# Antibody variants against a dinitrogenase iron-molybdenum cofactor biosynthesis protein

The target, a dinitrogenase iron-molybdenum cofactor biosynthesis protein from Thermoprotei: MKVAIPVTNGMVDGPGEGLKVRIYEVDKEVKLLEEYDNPALTAMAARGIYMLRSALDKGVTAFIVAEIGPPGVRFLEGKAKIYLAEGKVEGVLNKLIKGELKETHEPTHGEHHSHGHH

The starting antibody Fv, numbered sequentially along each chain: VH: EVQLVESGGGLVQPGRSLRLSCTASGFTKSTSFMSWVRQAPGKGLEWVAEIYKHRNKLHTEYAESVKGRFTISRDDSKSIVYLQMNSLRTEDTALYYCTRDVLLGTGGGSTESFTMDVWGKGTTVTVSS VL: DIQMTQSPSSVSASVGDRVTITCRASQSISKSLNWYQQKPGKAPKLLIYAADNLASGVPSRFSGSGSGTDFTLTISSLQPEDFASYFCQQVYDDAYTFGGGTKVEME

Here is the predicted structure of the unmutated complex.
């Protein structure tokens, strides 16, 4: 299975925030196939969609992301699996092999506003 | 340069508690990774716990041997990392090192790894009747 | 936790010898393996990261190899300062595990 991950400093990030995109081949073991600059970082709008599209164009069938918004979930519907995870990429990939990551069908990243006003 | 000084070790009876401190000097980034590693007398190294901050959340990990008994925490305003050790056992007797962990290498073709690049001198914990 | 089996537990060697130390992981860890050197009474020092990358300031007589489950540290020509203990460490998952160590001592 080919998996795309937005990565900052070895950590899983959001599609619109990761510095790099990594493509892994994952089965019983993990192999890094490719790493490239995240196209979301130069986009003015729909930043996360640029990352997701770039990886789909490379044959990716799954994503591991720290967050994903409603546009991202809709964009990937019927095209790829979405797993939510945070932390170090290598540890997260090990959890994927063990079946310990949760697949999501709904947006779960936090809102950009504070819940507390004082 | 980052320097690490551990303190808080001592002689305690089984079942008691002890808190270790690791004081860091020099620059630490907001994403700094810190660990505790112990070494029993005449034995090898055992990783104990790690703490780091990413996406404005604290992440902690524990070795199975200490999970539920030890708690790692940090106070960034004081540049201190703590290890709270509860329900101490004789097998917890060791020299406890604090480490700064860093990602080395670049992401091209699995040439990167998290490493322990700065170690303190350690603080001794002896758990004995 | 991923277990790391390191061998031999000790080796007697002379200056100039080639020394080989092996480490086996209980599951594939890709190249997520480090090697450390520890001299008596001192904290460990990083030698090799990501299985085969020399850490800064480490002499070129040290080399690492391997991927998956089997890893090797080689000292091509042992020097007097290389008599020490050596530890592998996996950093593949969230519970970083060390091997049991190998003591390299003077014959």
């Amino acid at each position: 299975m080919k998996v795309a991950i937005p990565v900052t400093n070895g950590m899983v990030d959001g599609p619109g925030e990761g510095l790099k995109v990594r493509i892994y081949e994952v089965d019983k073991e993990v192999k890094l196939l490719e790493e490239y600059d995240n196209p979301a970082l130069t986009a003015m709008a729909a930043r996360g969609i640029y990352m997701l599209r770039s990886a789909l164009d490379k044959g990716v069938t799954a994503f591991i992301v720290a967050e994903i918004g409603p546009p991202g979930v809709r964009f990937l519907e019927g095209k790829a699996k979405i797993y939510l995870a945070e932390g170090k990429v290598e540890g997260v990939l090990n959890k994927l092999i063990k079946g310990e990551l949760k697949e999501t069908h709904e947006p779960t990243h936090g809102e950009h506003h504070s819940h507390g006003h004082h | 340069e980052v320097q690490l000084v551990e303190s808080g070790g001592g002689l305690v009876q089984p079942g008691r508690s002890l808190r270790l401190s690791c004081t860091a000097s020099g620059f630490t980034k907001s994403t700094s990774f810190m660990s505790w590693v112990r070494q029993a007398p005449g034995k090898g190294l055992e990783w104990v716990a790690e703490i780091y901050k990413h996406r404005n959340k604290l992440h902690t990990e524990y070795a199975e041997s200490v999970k539920g008994r030890f708690t790692i925490s940090r106070d960034d305003s004081k540049s201190i990392v703590y290890l709270q050790m509860n329900s101490l056992r004789t097998e917890d007797t060791a020299l406890y090192y604090c480490t700064r962990d860093v990602l080395l290498g670049t992401g091209g073709g699995s040439t990167e790894s998290f490493t322990m690049d700065v170690w303190g001198k350690g603080t001794t914990v002896t758990v004995s009747s | 936790d991923i277990q790391m089996t390191q061998s031999p537990s000790s080796v007697s060697a002379s200056v100039g010898d080639r020394v080989t130390i092996t480490c086996r992981a209980s599951q594939s860890i890709s190249k997520s393996l480090n090697w450390y050197q520890q001299k008596p009474g001192k904290a460990p020092k990083l030698l090799i990261y990501a299985a085969d990358n020399l850490a800064s300031g480490v002499p070129s007589r040290f080399s690492g190899s391997g991927s998956g489950t089997d890893f090797t540290l080689t000292i091509s020509s042992l020097q007097p300062e290389d008599f020490a203990s050596y530890f592998c460490q996996q950093v593949y998952d969230d519970a970083y595990t060390f091997g049991g160590g190998t003591k390299v001592e003077m014959e």

All structures and binding effects described here were predicted by computer, and none was measured.

## The heavy-chain and light-chain loops

The first variant, heavy-chain Ser110Phe in CDR-H3, ranked about level with the starting design. Serine had no steady target contact, and phenylalanine only grazed target Leu32. The swap was not kept.

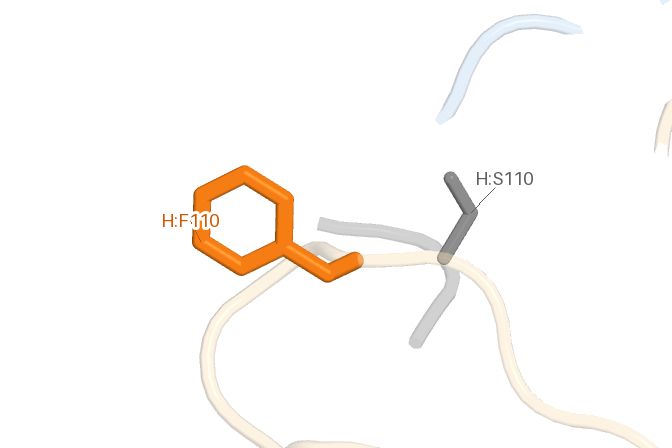
Heavy-chain Ser110Phe, with the old side chain gray and the new one orange; target residues, blue elsewhere, are too distant to appear. These views use one predicted model apiece and draw its polar contacts as dashes; the text counts only contacts that most of the models share.

Light-chain Gln27Asp, in CDR-L1, left predicted binding essentially unchanged. Glutamine's hydrogen bond to target Asn94 gave way to a faint contact with target Lys98, suggesting that this bond was dispensable.

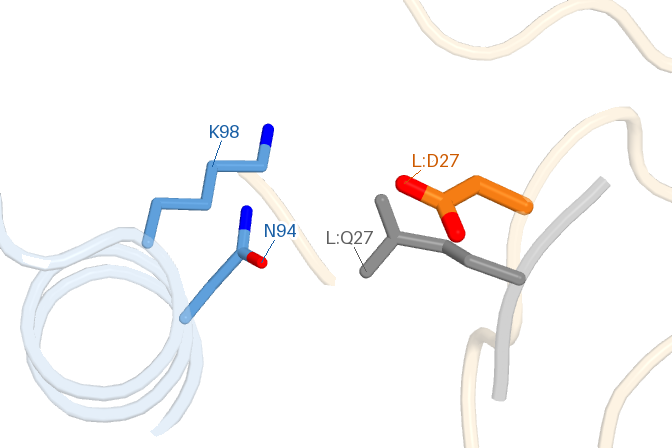
Light-chain Gln27Asp beside target Asn94 and Lys98.

Heavy-chain Arg55His in CDR-H2, combined with light-chain Val91Glu and Tyr92Pro in CDR-L3, ranked worse. Arginine had formed salt bridges with target Asp13 and Glu67, whereas the shorter, mostly neutral histidine hydrogen-bonded to Asp13 and rested against it and target Glu17. The new glutamate put a negative charge near target Glu90, while proline preserved the backbone hydrogen bond with target Gly91. Poorer charge matching was a plausible cause, though no swap was isolated.

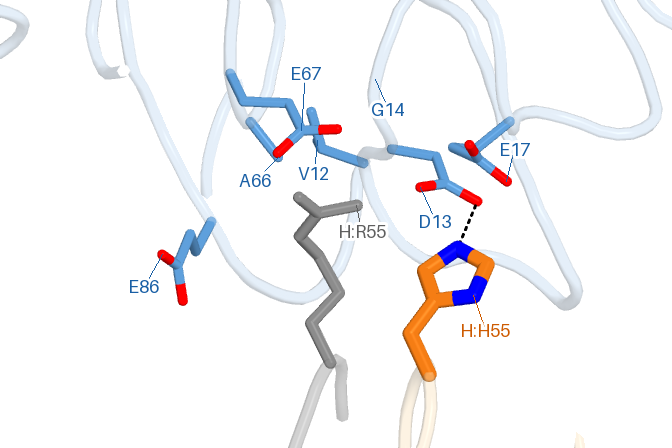
Heavy-chain Arg55His among target residues including Asp13, Glu17, Ala66 and Glu67.

Light-chain Ser28Thr, in CDR-L1, made no appreciable difference in silico. Both small hydroxyl-bearing residues merely brushed target Glu29.

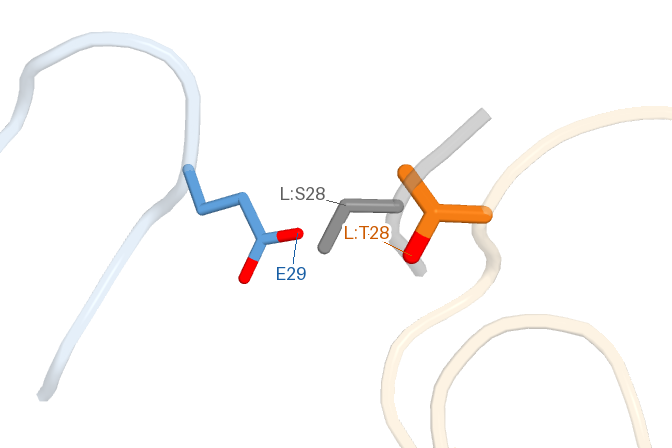
Light-chain Ser28Thr next to target Glu29.

With heavy-chain Phe114Arg in CDR-H3, the ranking stayed about the same. Phenylalanine had lain against target Lys88, while arginine hydrogen-bonded to the backbone of target Asn9. One interaction may have compensated for the other.

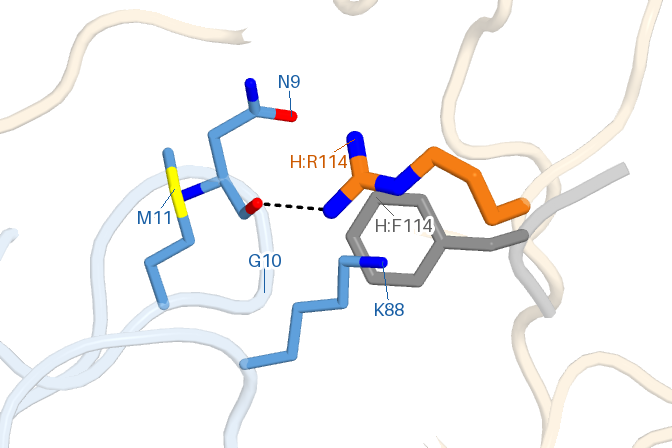
Heavy-chain Phe114Arg with target Asn9, Gly10, Met11 and Lys88.

A variant joining heavy-chain Leu103Val in CDR-H3 to light-chain Val91Asp and Asp93Glu in CDR-L3 underperformed in silico. Heavy-chain Val103 still met target Asn9, but light-chain position 91 lost its slight contact with target Glu90, and position 93 exchanged packing against target Asn94 for a glancing contact with Lys98. Heavy-chain Tyr52 also came away from target Lys88. The cost could not be assigned to one swap.

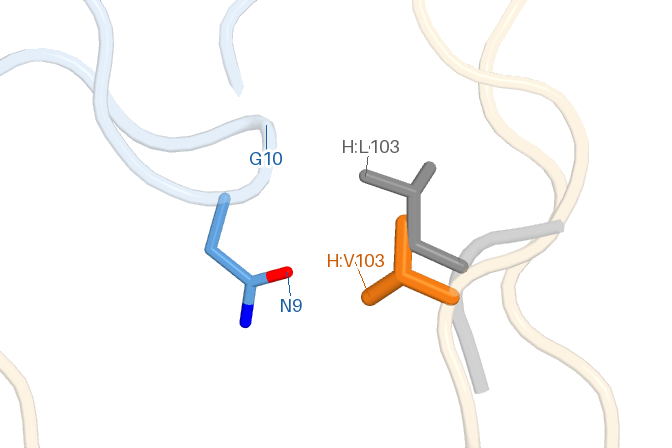
Heavy-chain Leu103Val beside target Asn9 and Gly10.

## The surfaces around target Met11 and Asn94

Heavy-chain His54Leu, in CDR-H2, was predicted to diminish binding. Both residues sat against target Met11, but two neighbors lost packing: heavy-chain Tyr52 against target Lys88, and heavy-chain Arg55 against target Ala66. A branched side chain may have seated the loop less well than a flat ring.

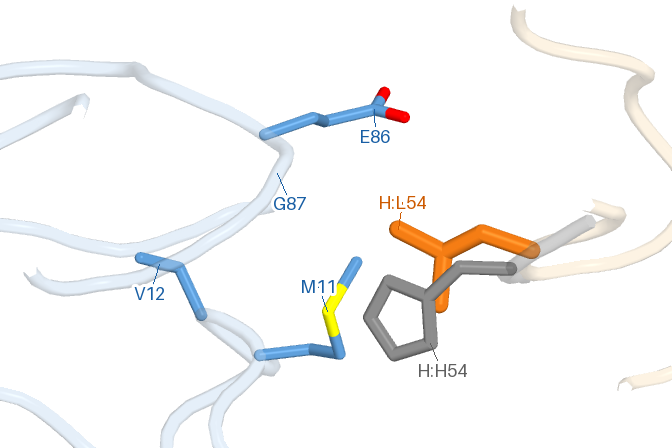
Heavy-chain His54Leu with target Met11, Val12, Glu86 and Gly87.

Together, heavy-chain Phe33Tyr in CDR-H1, heavy-chain Glu112Ser in CDR-H3 and light-chain Tyr92Asn ranked worse. The new tyrosine retained target Met11 but lost Lys88, and serine gave up glutamate's salt bridge to target Arg22. At light-chain position 92, a backbone hydrogen bond with target Asn94 replaced both the packing there and the bond to target Gly91. Any of these losses could have mattered, and the starting design remained the best design so far.

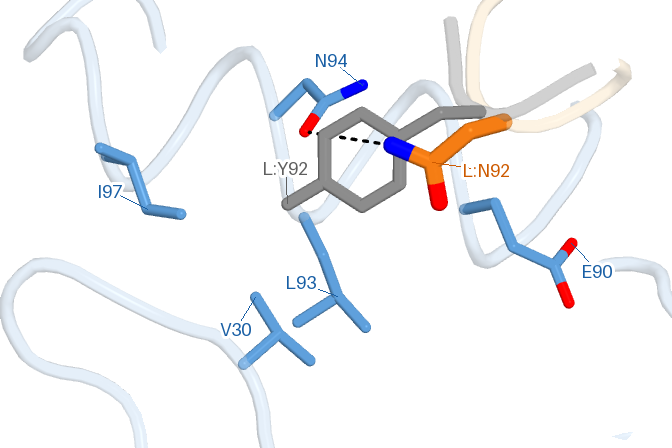
Light-chain Tyr92Asn among target residues including Val30, Glu90 and Asn94.

Heavy-chain His54Phe was predicted to boost binding, giving a new best design so far. Where histidine had met only target Met11, phenylalanine spread across target Thr8, Met11 and Asp13. Since leucine had underperformed here, the benefit probably came from a broad aromatic face rather than hydrophobicity alone.

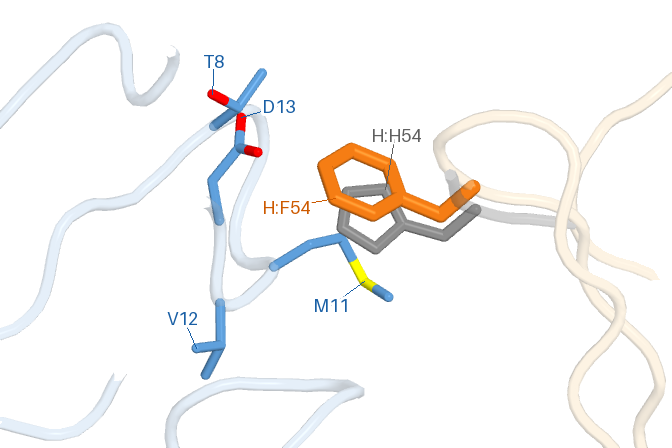
Heavy-chain His54Phe with target Thr8, Met11, Val12 and Asp13.

Added to that design, light-chain Tyr92Leu ranked better and was also carried forward. In the preceding model, tyrosine had packed only against target Asn94. Leucine reached target Glu90 as well and made the backbone hydrogen bond with target Gly91 seen at the start. A nonpolar side chain without tyrosine's hydroxyl may have settled more easily against this helix.

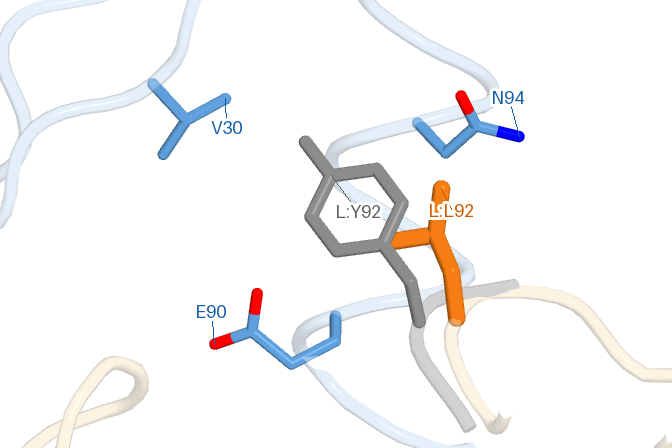
Light-chain Tyr92Leu beside target Val30, Glu90 and Asn94.

## CDR-H3 and CDR-L3

Heavy-chain Leu103Thr and Gly108Gln in CDR-H3, with the light-chain reversion Leu92Tyr, ranked far worse than the best design so far. Threonine lost leucine's packing against target Asn9, and glutamine lost glycine's faint contacts with target Arg22, Leu32 and Glu35. The reversion undid a favorable swap, although tyrosine here made the same contacts as leucine, so contacts alone did not explain that preference. All three swaps may have contributed.

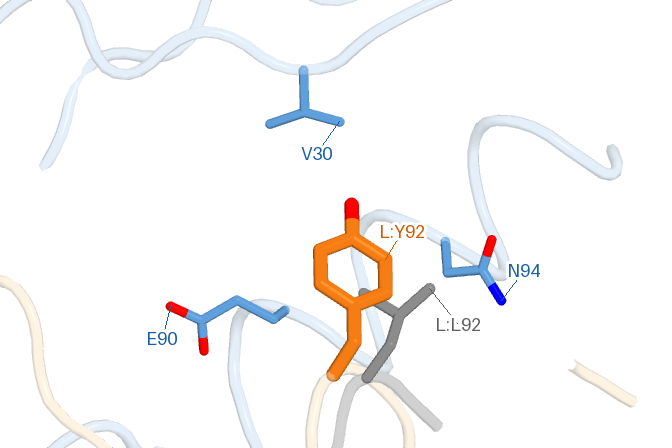
Light-chain Leu92Tyr beside target Val30, Glu90 and Asn94.

The combination of heavy-chain Gly107Lys in CDR-H3 with light-chain Asp93Met and Tyr96Val in CDR-L3 underperformed in silico. Glycine and aspartate had made only marginal contacts, and their replacements did no better. Tyrosine, however, had both lain against and hydrogen-bonded to target Lys88, and the short valine did neither. That loss was a likely contributor, though hydrogen bonds from light-chain Gln27 and Leu92 also disappeared, while heavy-chain Arg55 gained packing.

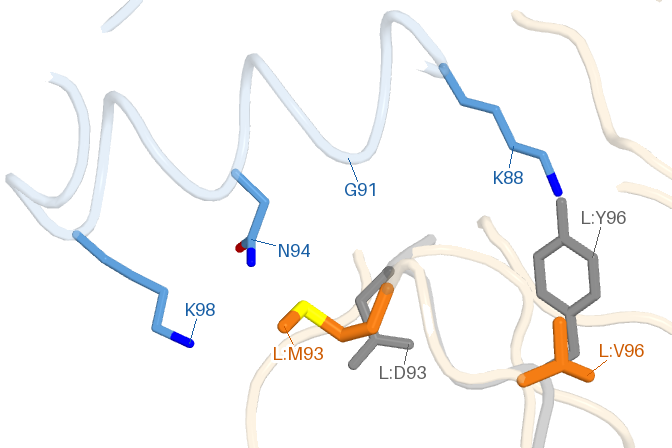
Light-chain Asp93Met and Tyr96Val with target Lys88, Gly91, Asn94 and Lys98.

Heavy-chain Gly105Lys, in CDR-H3, was about neutral in silico and was not kept. Glycine had no steady partner, and lysine brought a positive charge near target Arg22. Its flexibility may have softened the repulsion.

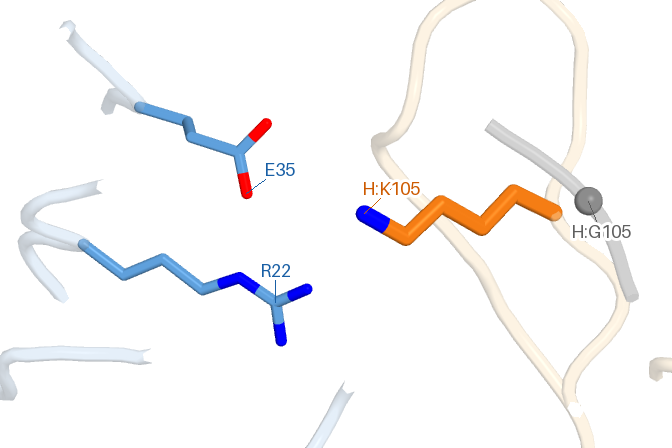
Heavy-chain Gly105Lys near target Arg22 and Glu35.

Predicted binding diminished with heavy-chain Leu103Pro. Proline kept leucine's contact with target Asn9 and added Gly10, but light-chain Gln27 and Leu92 lost their hydrogen bonds, and light-chain Asp94 lost its salt bridge to target Lys95. Proline's constrained backbone may have shifted how the whole Fv sat, outweighing the local gain.

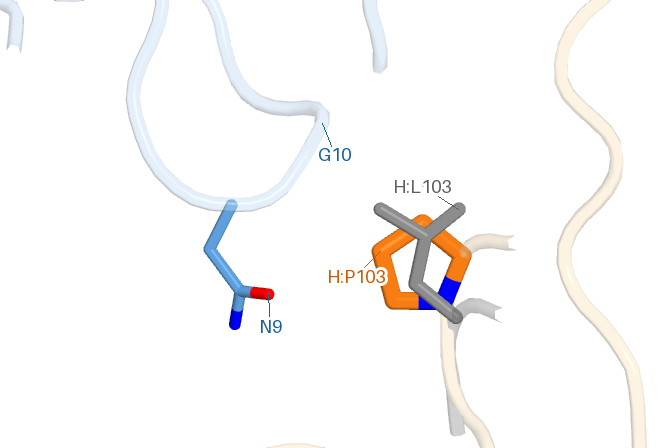
Heavy-chain Leu103Pro beside target Asn9 and Gly10.

Heavy-chain Ser110Phe and Thr111Ser in CDR-H3, together with light-chain Leu92Phe, outperformed the best design so far in silico, and all three were kept. Light-chain Phe92 retained leucine's contacts and extended to target Val30. Heavy-chain Phe110 settled against target Leu32, where serine had no steady contact, while position 111 stayed unengaged. New hydrogen bonds joined the heavy-chain Gly109 backbone to target Glu35 and light-chain Ser32 to target Glu90, and light-chain Ser28 packed against target Glu29. Covering more nonpolar surface probably helped, but Ser110Phe alone had been neutral in the starting design, and the credit belonged to the set.

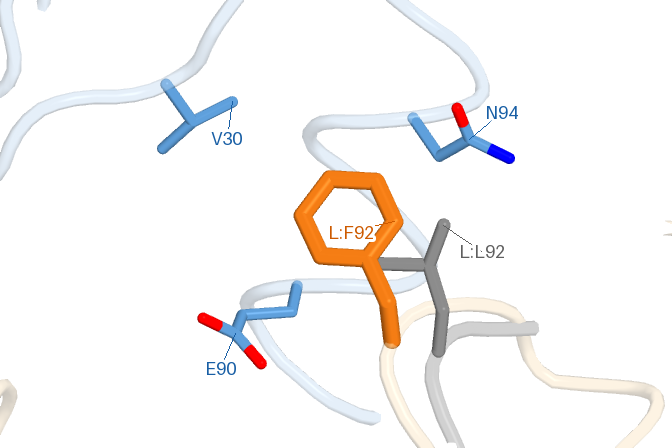
Light-chain Leu92Phe with target Val30, Glu90 and Asn94.

On that background, heavy-chain Glu112Leu ranked worse. Glutamate's salt bridge to target Arg22 became a slight touch, and light-chain Ser32 lost its bond to target Glu90. Like the earlier variant containing serine here, this suggested that the negative charge was useful.

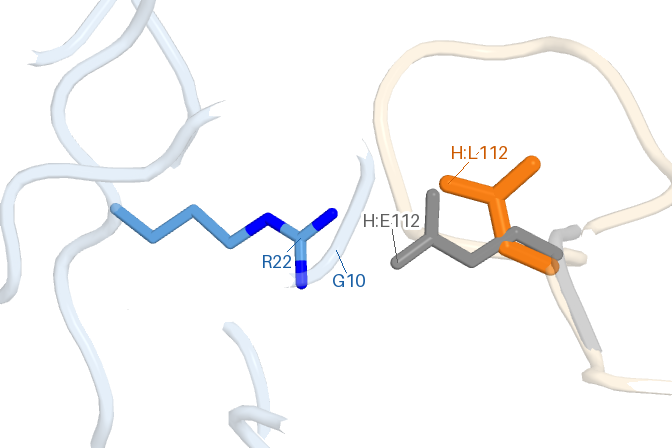
Heavy-chain Glu112Leu near target Gly10 and Arg22.

Light-chain Phe92Lys underperformed in silico. Lysine kept the backbone bond to target Gly91 and formed a salt bridge with target Glu90, but surrendered the ring's packing against target Val30, Glu90 and Asn94. Light-chain Asp93 also lost its hydrogen bond to target Asn94. The charge pair apparently could not repay those losses.

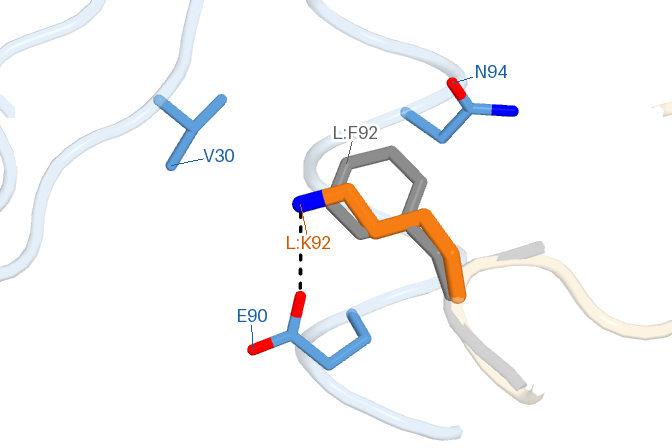
Light-chain Phe92Lys beside target Val30, Glu90 and Asn94.

## The whole interface

The best design overall carried heavy-chain His54Phe, Ser110Phe and Thr111Ser with light-chain Tyr92Phe. It ranked far better than the start, and its interface was predicted with confidence.

Its sequence: VH: EVQLVESGGGLVQPGRSLRLSCTASGFTKSTSFMSWVRQAPGKGLEWVAEIYKFRNKLHTEYAESVKGRFTISRDDSKSIVYLQMNSLRTEDTALYYCTRDVLLGTGGGFSESFTMDVWGKGTTVTVSS VL: DIQMTQSPSSVSASVGDRVTITCRASQSISKSLNWYQQKPGKAPKLLIYAADNLASGVPSRFSGSGSGTDFTLTISSLQPEDFASYFCQQVFDDAYTFGGGTKVEME

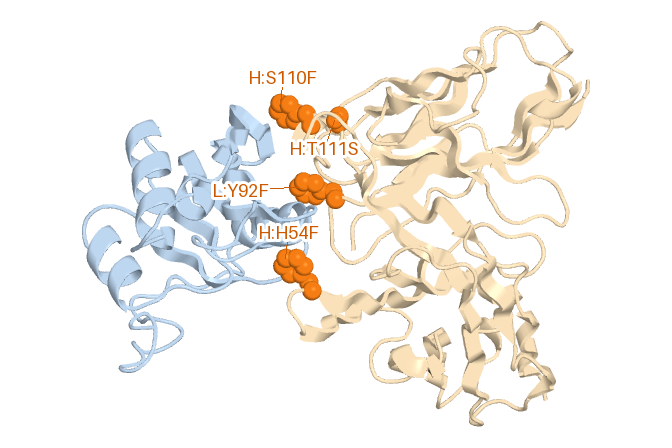
The final complex, with the target pale blue, the binder pale orange and side chains that differ from the start as orange spheres.

The predictions favored nonpolar packing at two main positions: phenylalanine at heavy-chain 54, over target Met11, and leucine or phenylalanine at light-chain 92, against target Glu90 and Asn94. Heavy-chain Phe110, against target Leu32, was favored only in combination.

They also favored keeping complementary charges, most directly heavy-chain Glu112 opposite target Arg22. The best model further paired heavy-chain Glu50, Arg55 and Lys57 with target Lys88, Asp13 and Glu86, respectively, and light-chain Asp94 with target Lys95. Aromatic residues surrounded target Lys88: heavy-chain Phe33, Tyr52 and the replaceable Phe114, plus light-chain Tyr96. Most of these were never varied alone.

The single swaps that the predictions disfavored put leucine at heavy-chain 54 or 112, proline at heavy-chain 103, or lysine at light-chain 92. Acidic residues at light-chain 91, near target Glu90, were also suspect, though tried only in combinations. Overall, the predictions favored extending packing while preserving the polar contacts around it.